The target was the DUF433 domain-containing protein from Trichocoleus.

Target sequence: MTEIRELLNQYTELSLEVTGKVRVFKGTLVSAWFVLTLIEVGWSQEDIAKNYTSIQPEAIAALYEWCENQQNLKHALDVLRQGN

Starting nanobody binder, numbered sequentially along the chain: QVQLVESGGGLVQAGGSLRLSCAASGNIARFHIMGWYRQTPGSQRELVATIFSGPKGSAGNTNYVDSVKGRFTISGDNAKNTVYLQMSSLKPEDTAVYYCNLEQLNEFRSSPINYWGQGTQVTVSS

The two are predicted to dock like this:
């Protein structure tokens, strides 16, 4: 099991309130996949935190640390794209 | 639905320039990525360049495949939902069909919706 699944278990949960299954940050309706897409297109940690104040800052920080490696970023996007 | 209208392809000598345009119309999401892919016969489409669009000043982040860095520039006109690919210092290796792509994002979904143009031929003669 990779570290990404541990991060997701700690900071995210599956939501059935949005159409279909979507993994969202705990306490929010914001898609983890979407936030990773913002990281991929070059948003800073500060920009995400400023625009999505409901997400735990430590969740954002953990994702940025994981995604310093481009292969990790692509892997996380693939995992989340399927609603996992 | 989203419709993409491409223009600007053609035949050009090596070292020359071309400018591709792609205008998007229809129900376009606030967060989207537009870009250009290219394809030669017998190969998969390859990413050339992308540009991200979002609300207000969050737009403009670009990415390029290494083989075109310094020679191609992608830019956008948010008011017209149009992106441009300025191709300079063209090489015979750049010969391909260039496809416009629009990838719609939704902050509450785990997958994008993709739209493709019909493609425009770029031929670079030596």
């Amino acid at each position: 099991m990779t570290e990404i699944r541990e991060l997701l278990n700690q900071y995210t949960e599956l939501s059935l309130e949005v159409t279909g299954k979507v993994r969202v940050f705990k306490g929010t309706l914001v898609s983890a996949w979407f936030v990773l897409t913002l990281i991929e297109v070059g948003w800073s940690q500060e920009d995400i935190a400023k625009n999505y104040t409901s997400i735990q800052p430590e969740a954002i920080a953990a994702l940025y640390e994981w995604c310093e490696n481009q292969q990790n970023l692509k892997h996380a996007l693939d995992v989340l794209r399927q609603g996992n | 639905q989203v419709q993409l209208v491409e223009s600007g392809g053609g035949l050009v000598q090596a070292g020359g320039s071309l400018r591709l345009s792609c205008a998007a119309s229809g129900n376009i999401a606030r967060f989207h990525i537009m870009g250009w892919y290219r394809q030669t016969p017998g190969s998969q489409r390859e990413l050339v360049a992308t540009i991200f669009s979002g609300p207000k000043g969050s737009a403009g982040n670009t990415n390029y495949v290494d083989s075109v860095k310094g020679r191609f520039t992608i830019s956008g006109d948010n008011a017209k939902n149009t992106v441009y690919l300025q191709m300079s210092s063209l090489k015979p290796e750049d010969t391909a069909v260039y496809y416009c792509n629009l990838e719609q994002l939704n902050e509450f979904r785990s997958s994008p919706i993709n739209y493709w143009g019909q493609g425009t031929q770029v031929t670079v003669s030596s």

All structures and effects on binding described here were inferred by computation, not observed in experiments.

## Variant 1: S110Y

S110Y, in the binder's CDR3 loop, scored far below the starting design. The serine had rested against target W33. Tyrosine kept that contact and added packing and a hydrogen bond with target R81, but the backbone hydrogen bond from binder R109 to target S31 disappeared. The large ring may have gained its contacts at the cost of displacing the neighboring backbone.

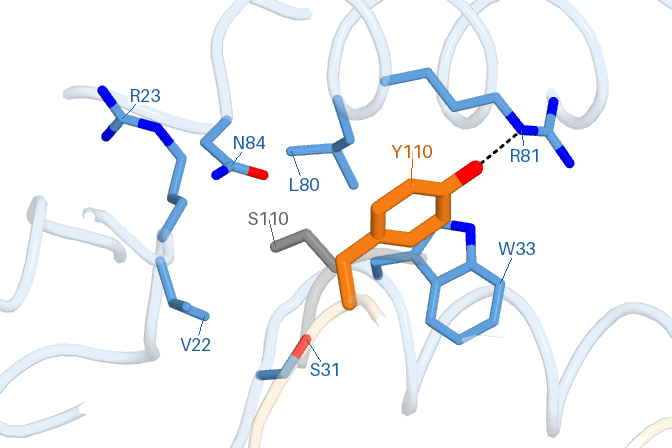
S110Y with target V22, R23, S31, W33, L80, R81 and N84, showing the old side chain in gray, the new one in orange and target residues in blue. Each close-up shows one of several predicted models, with close polar atoms joined by dashes; the text goes by what most predictions agree on, which may be fewer bonds.

## Variant 2: F108M/S110I

The CDR3 pair F108M/S110I was computed to be highly unfavorable. In the parent, F108 lay against target L29 and S110 against target W33, whereas the variant could not be placed reliably on the target. Either the loss of a flat aromatic ring or the added branched bulk could have been responsible.

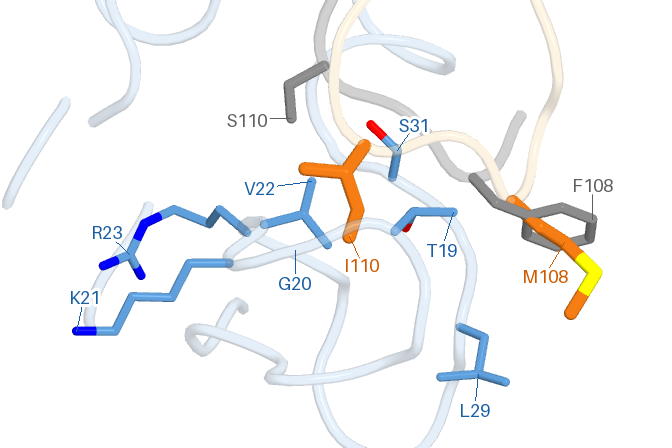
F108M/S110I with target T19, G20, K21, V22, R23, L29 and S31.

## Variant 3: S111G

With S111G in CDR3, the design scored above the starting sequence and became the new parent. Serine and glycine alike only grazed target W33 and R81, but binder E107 gained packing against target Y52, already its hydrogen-bond partner. Glycine allows backbone angles that other residues disfavor, which may have let the loop settle more closely.

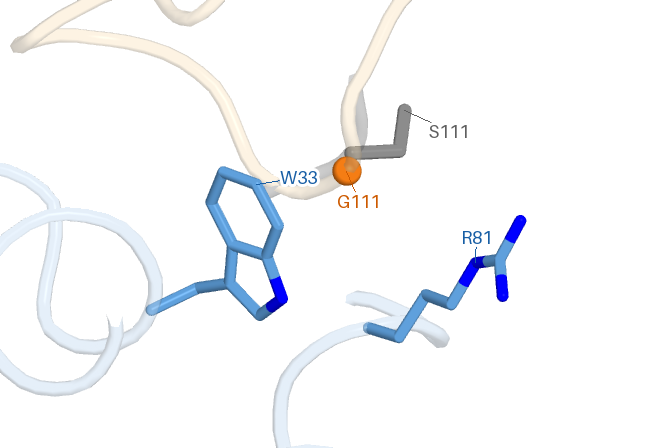
S111G with target W33 and R81.

## Variant 4: G57L

Adding G57L in CDR2 gave an expected weaker binder than the S111G parent. Position 57 traded a marginal contact with target D47 for one with target W43. Meanwhile, binder F52 lost its packing against W43, and framework residue N61 lost its hydrogen bond to the backbone of target V41. Leucine appeared to disturb established interactions while contributing little itself.

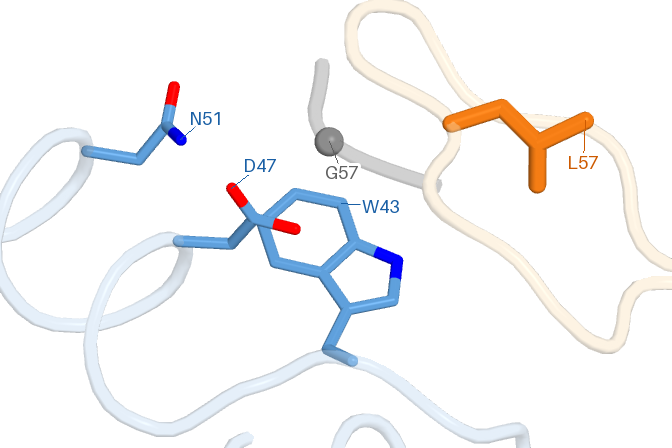
G57L with target W43, D47 and N51.

## Variant 5: F108I

F108I made the design much less likely to bind, by the model. The parent's CDR3 phenylalanine leaned on target L29, and no dependable bound arrangement emerged with isoleucine. Both side chains are nonpolar, so the result suggested that the ring's reach or flat shape mattered beyond hydrophobicity alone.

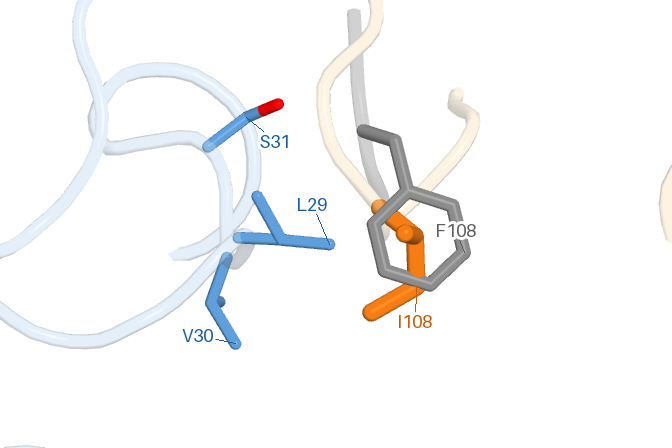
F108I with target L29, V30 and S31.

## Variant 6: E107D

The CDR3 substitution E107D scored far below the parent. Glutamate had formed a backbone-to-backbone hydrogen bond with target S31, lain against target F34 and Y52, and hydrogen-bonded to Y52. With aspartate, the binder's placement became uncertain. Aspartate retains the charge but is a methylene shorter, and probably could not span the same aromatic surface to reach Y52.

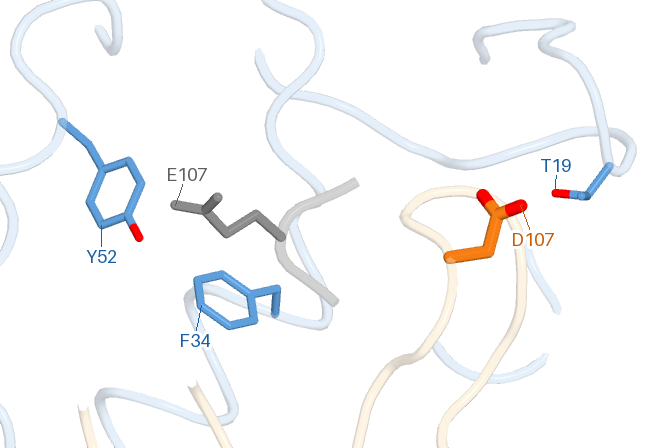
E107D laid onto the parent's pose, with target T19, F34 and Y52.

## Variant 7: N106D

N106D, also in CDR3, was computed to be strongly unfavorable. Both residues merely brushed target F34, and binder N61 gained packing against target V41, so the contacts did not explain the decline. A new negative charge beside binder E107 was one possible cause.

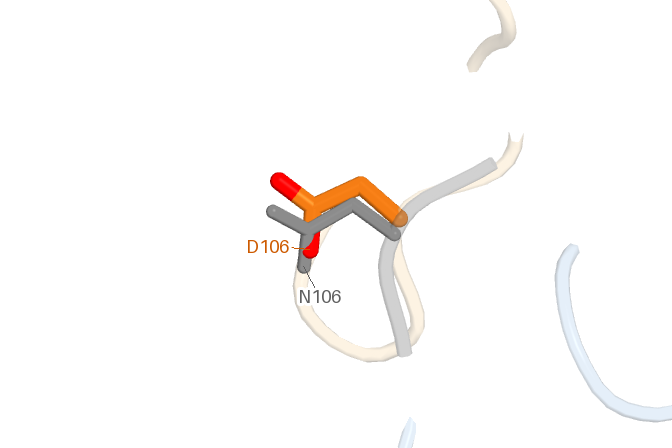
N106D, with no target residue close enough to be drawn.

## Variant 8: F52V

A much weaker binder was expected from F52V in CDR2. The phenylalanine had covered a hydrophobic patch formed by target L38, V41 and W43, and the valine variant yielded no trustworthy complex. Valine was probably too short to bridge these side chains.

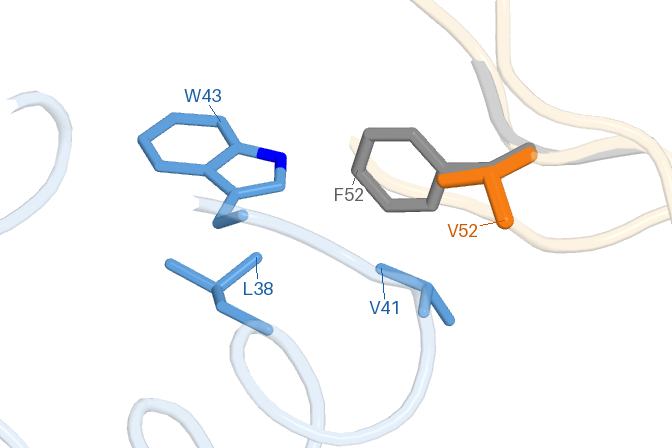
F52V laid onto the parent's pose, with target L38, V41 and W43.

## Variant 9: F31T/G111F

F31T/G111F scored far below the parent, and its binding geometry was left unresolved. F31 in CDR1 had contacted target F34 and W43, while G111 in CDR3 had only skimmed target W33 and R81. The pair removed an aromatic partner from one loop and put a bulky ring at a flexible point in the other, and their effects could not be separated.

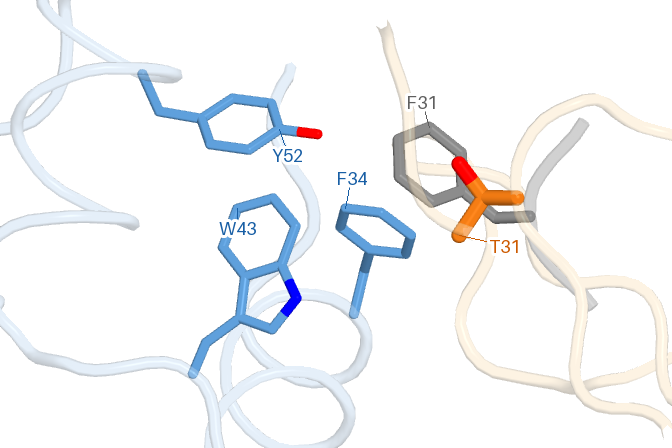
F31T with target F34, W43 and Y52.

## Variant 10: S110P

By the model, S110P left the nanobody far less likely to bind. Serine had sat against target W33, but the proline variant had no well-defined position on the target. Proline restricts backbone rotation and lacks an amide hydrogen, either of which might have disrupted this part of CDR3.

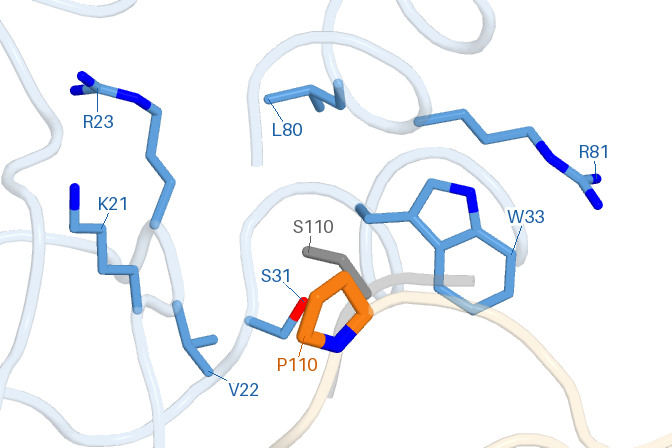
S110P with target K21, V22, R23, S31, W33, L80 and R81.

## Variant 11: N106P/S110G

Together, N106P/S110G were computed to be very unfavorable. The parent had a glancing contact from N106 to target F34 and a firmer one from S110 to target W33, while the variant gave no reliable interface. Stiffening CDR3 at one point and loosening it at another may have changed its shape, although neither substitution was tested alone.

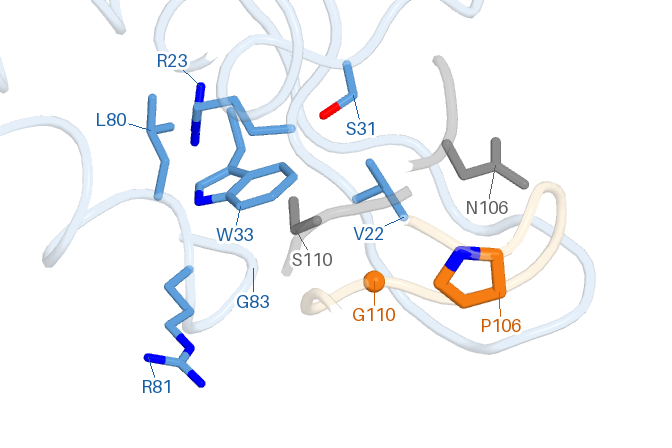
N106P/S110G laid onto the parent's pose, with target V22, R23, S31, W33, L80, R81 and G83.

## Variant 12: G111K

G111K scored far below the parent. Where glycine had lightly touched target W33 and R81, lysine reached target V22. Binder E103 gained a salt bridge with target R81, and binder N61 and F108 gained packing against target V41 and V30, respectively. However, binder F52, L105 and S110 lost their respective contacts with target W43, T37 and W33. The long side chain seemed to rearrange the interface well beyond CDR3, and the new interactions did not compensate.

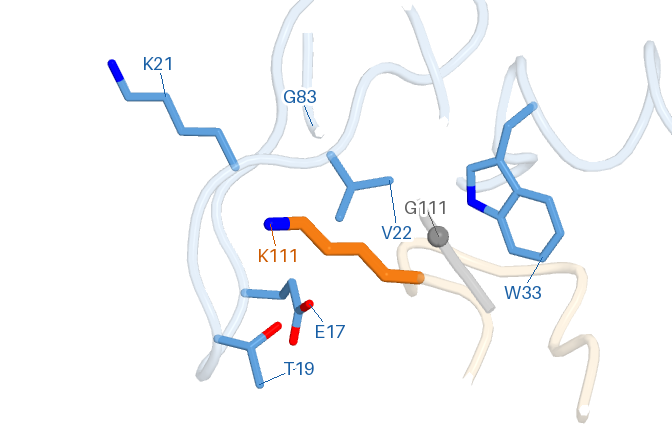
G111K with the parent laid onto the new pose, showing target E17, T19, K21, V22, W33 and G83.

## Variant 13: I33V/P112L

The I33V/P112L variant was expected to be a far weaker binder. I33 in CDR1 had met target V41, and P112 in CDR3 had lain against target W33. No credible placement was found after the change. Valine shortened a hydrophobic side chain and leucine replaced a compact ring with a longer group, so either could have spoiled the fit.

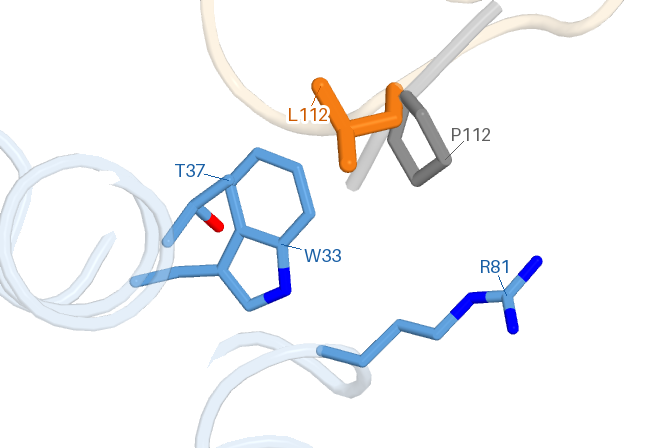
P112L laid onto the parent's pose, with target W33, T37 and R81.

## Variant 14: F31V/S58E

Binding was much less likely with F31V/S58E, according to the model, which could not position the variant with confidence. In the parent, F31 in CDR1 touched target F34 and W43, and S58 in CDR2 also touched W43. Loss of the ring was a plausible cause, as with F31T/G111F, but so was placing a glutamate in the vicinity of target D47.

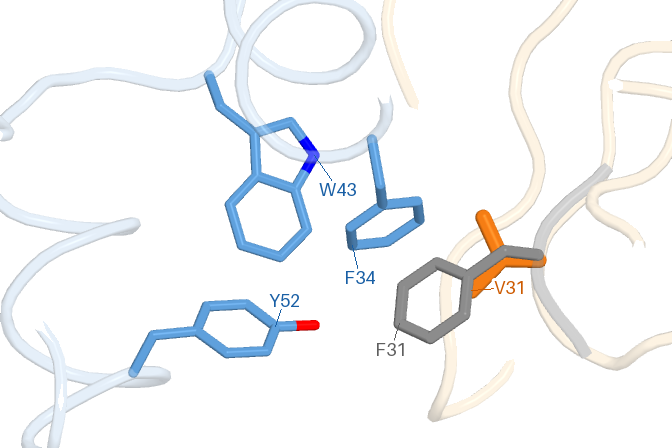
F31V laid onto the parent's pose, with target F34, W43 and Y52.

## Variant 15: E107N

E107N was computed to be highly unfavorable. The CDR3 glutamate's contacts with target S31, F34 and Y52 gave way to an uncertain binding mode. Neutral asparagine and charged aspartate are both shorter than glutamate, and their similar outcomes pointed to reach as a likely requirement here.

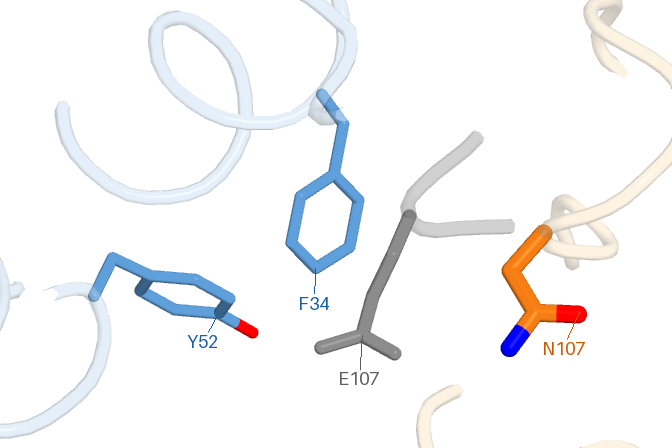
E107N laid onto the parent's pose, with target F34 and Y52.

## Variant 16: S110A/P112A

S110A/P112A scored above the parent and was carried forward alongside S111G. Both CDR3 alanines stayed against target W33, as serine and proline had, while binder E107 lost its packing against target Y52 but kept the hydrogen bond. These contacts did not account for the gain. Small methyl groups may have suited the broad tryptophan ring, but neither substitution could be credited individually.

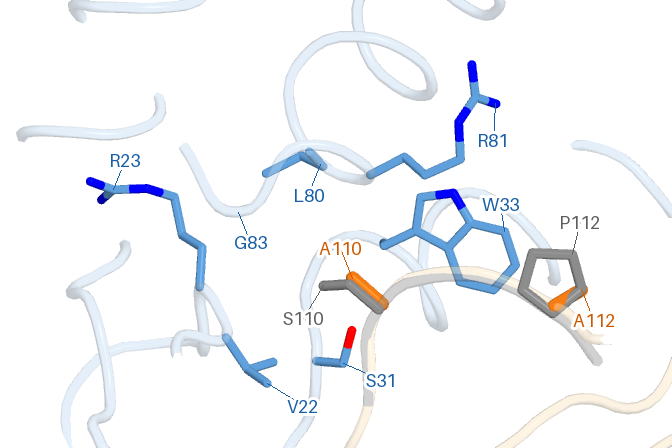
S110A/P112A with target V22, R23, S31, W33, L80, R81 and G83.

## Variant 17: N106F

On the new parent, N106F was expected to weaken binding greatly. Like asparagine, phenylalanine made only slight contact with target F34. Binder F31 gained packing against target L38 and W43, and binder E107 against target Y52, but binder K56 and R109 lost their contacts with target N51 and T19, respectively. The ring may have shifted the loops without finding a useful site of its own.

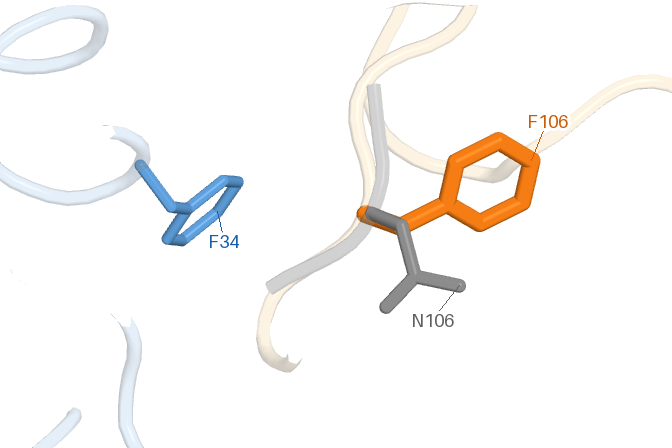
N106F with target F34.

## Final design

The best design carried S110A/S111G/P112A and scored far above the starting nanobody. Its interface was predicted with moderate confidence.

Final sequence: QVQLVESGGGLVQAGGSLRLSCAASGNIARFHIMGWYRQTPGSQRELVATIFSGPKGSAGNTNYVDSVKGRFTISGDNAKNTVYLQMSSLKPEDTAVYYCNLEQLNEFRAGAINYWGQGTQVTVSS

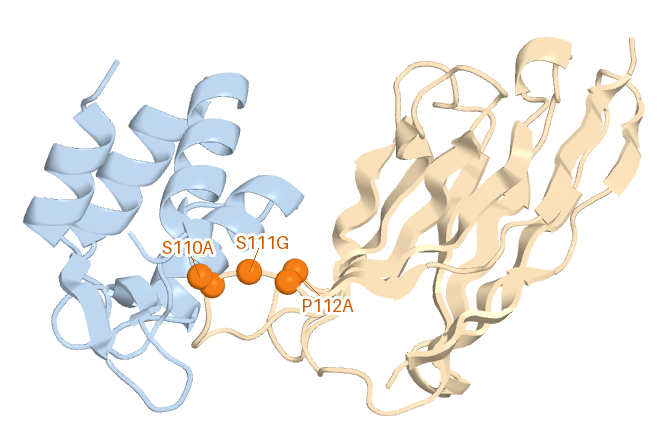
The whole final complex, with the target in pale blue, the binder in pale orange and side chains that differ from the start as orange spheres.

## What the predictions favored

The predictions favored a binder that covered the target's aromatic and aliphatic side chains with large hydrophobic residues. Binder F52 spanned target L38, V41 and W43, and binder F108 met target L29. A smaller branched residue was strongly disfavored at each position. Binder F31 on target F34, I33 on V41, and L105 on W33 and F34 extended this surface, although no variant isolated their contributions.

Hydrogen bonds accompanied this packing. The backbones of binder E107 and R109 engaged target S31, and position 107 favored glutamate, which reached target Y52, over shorter polar residues. Binder S58 bonded to target D47, and framework N61 and N63 to the target backbone around V41.

Beside target W33, the preferred arrangement was small side chains: alanine, glycine and alanine at binder positions 110 to 112. The predictions argued against tyrosine or proline at 110, lysine at 111, leucine at 57, and aspartate or phenylalanine in place of N106. Overall, they favored a compact CDR3 segment that preserved the main hydrophobic contacts and backbone hydrogen bonds over larger residues that added contacts while displacing others.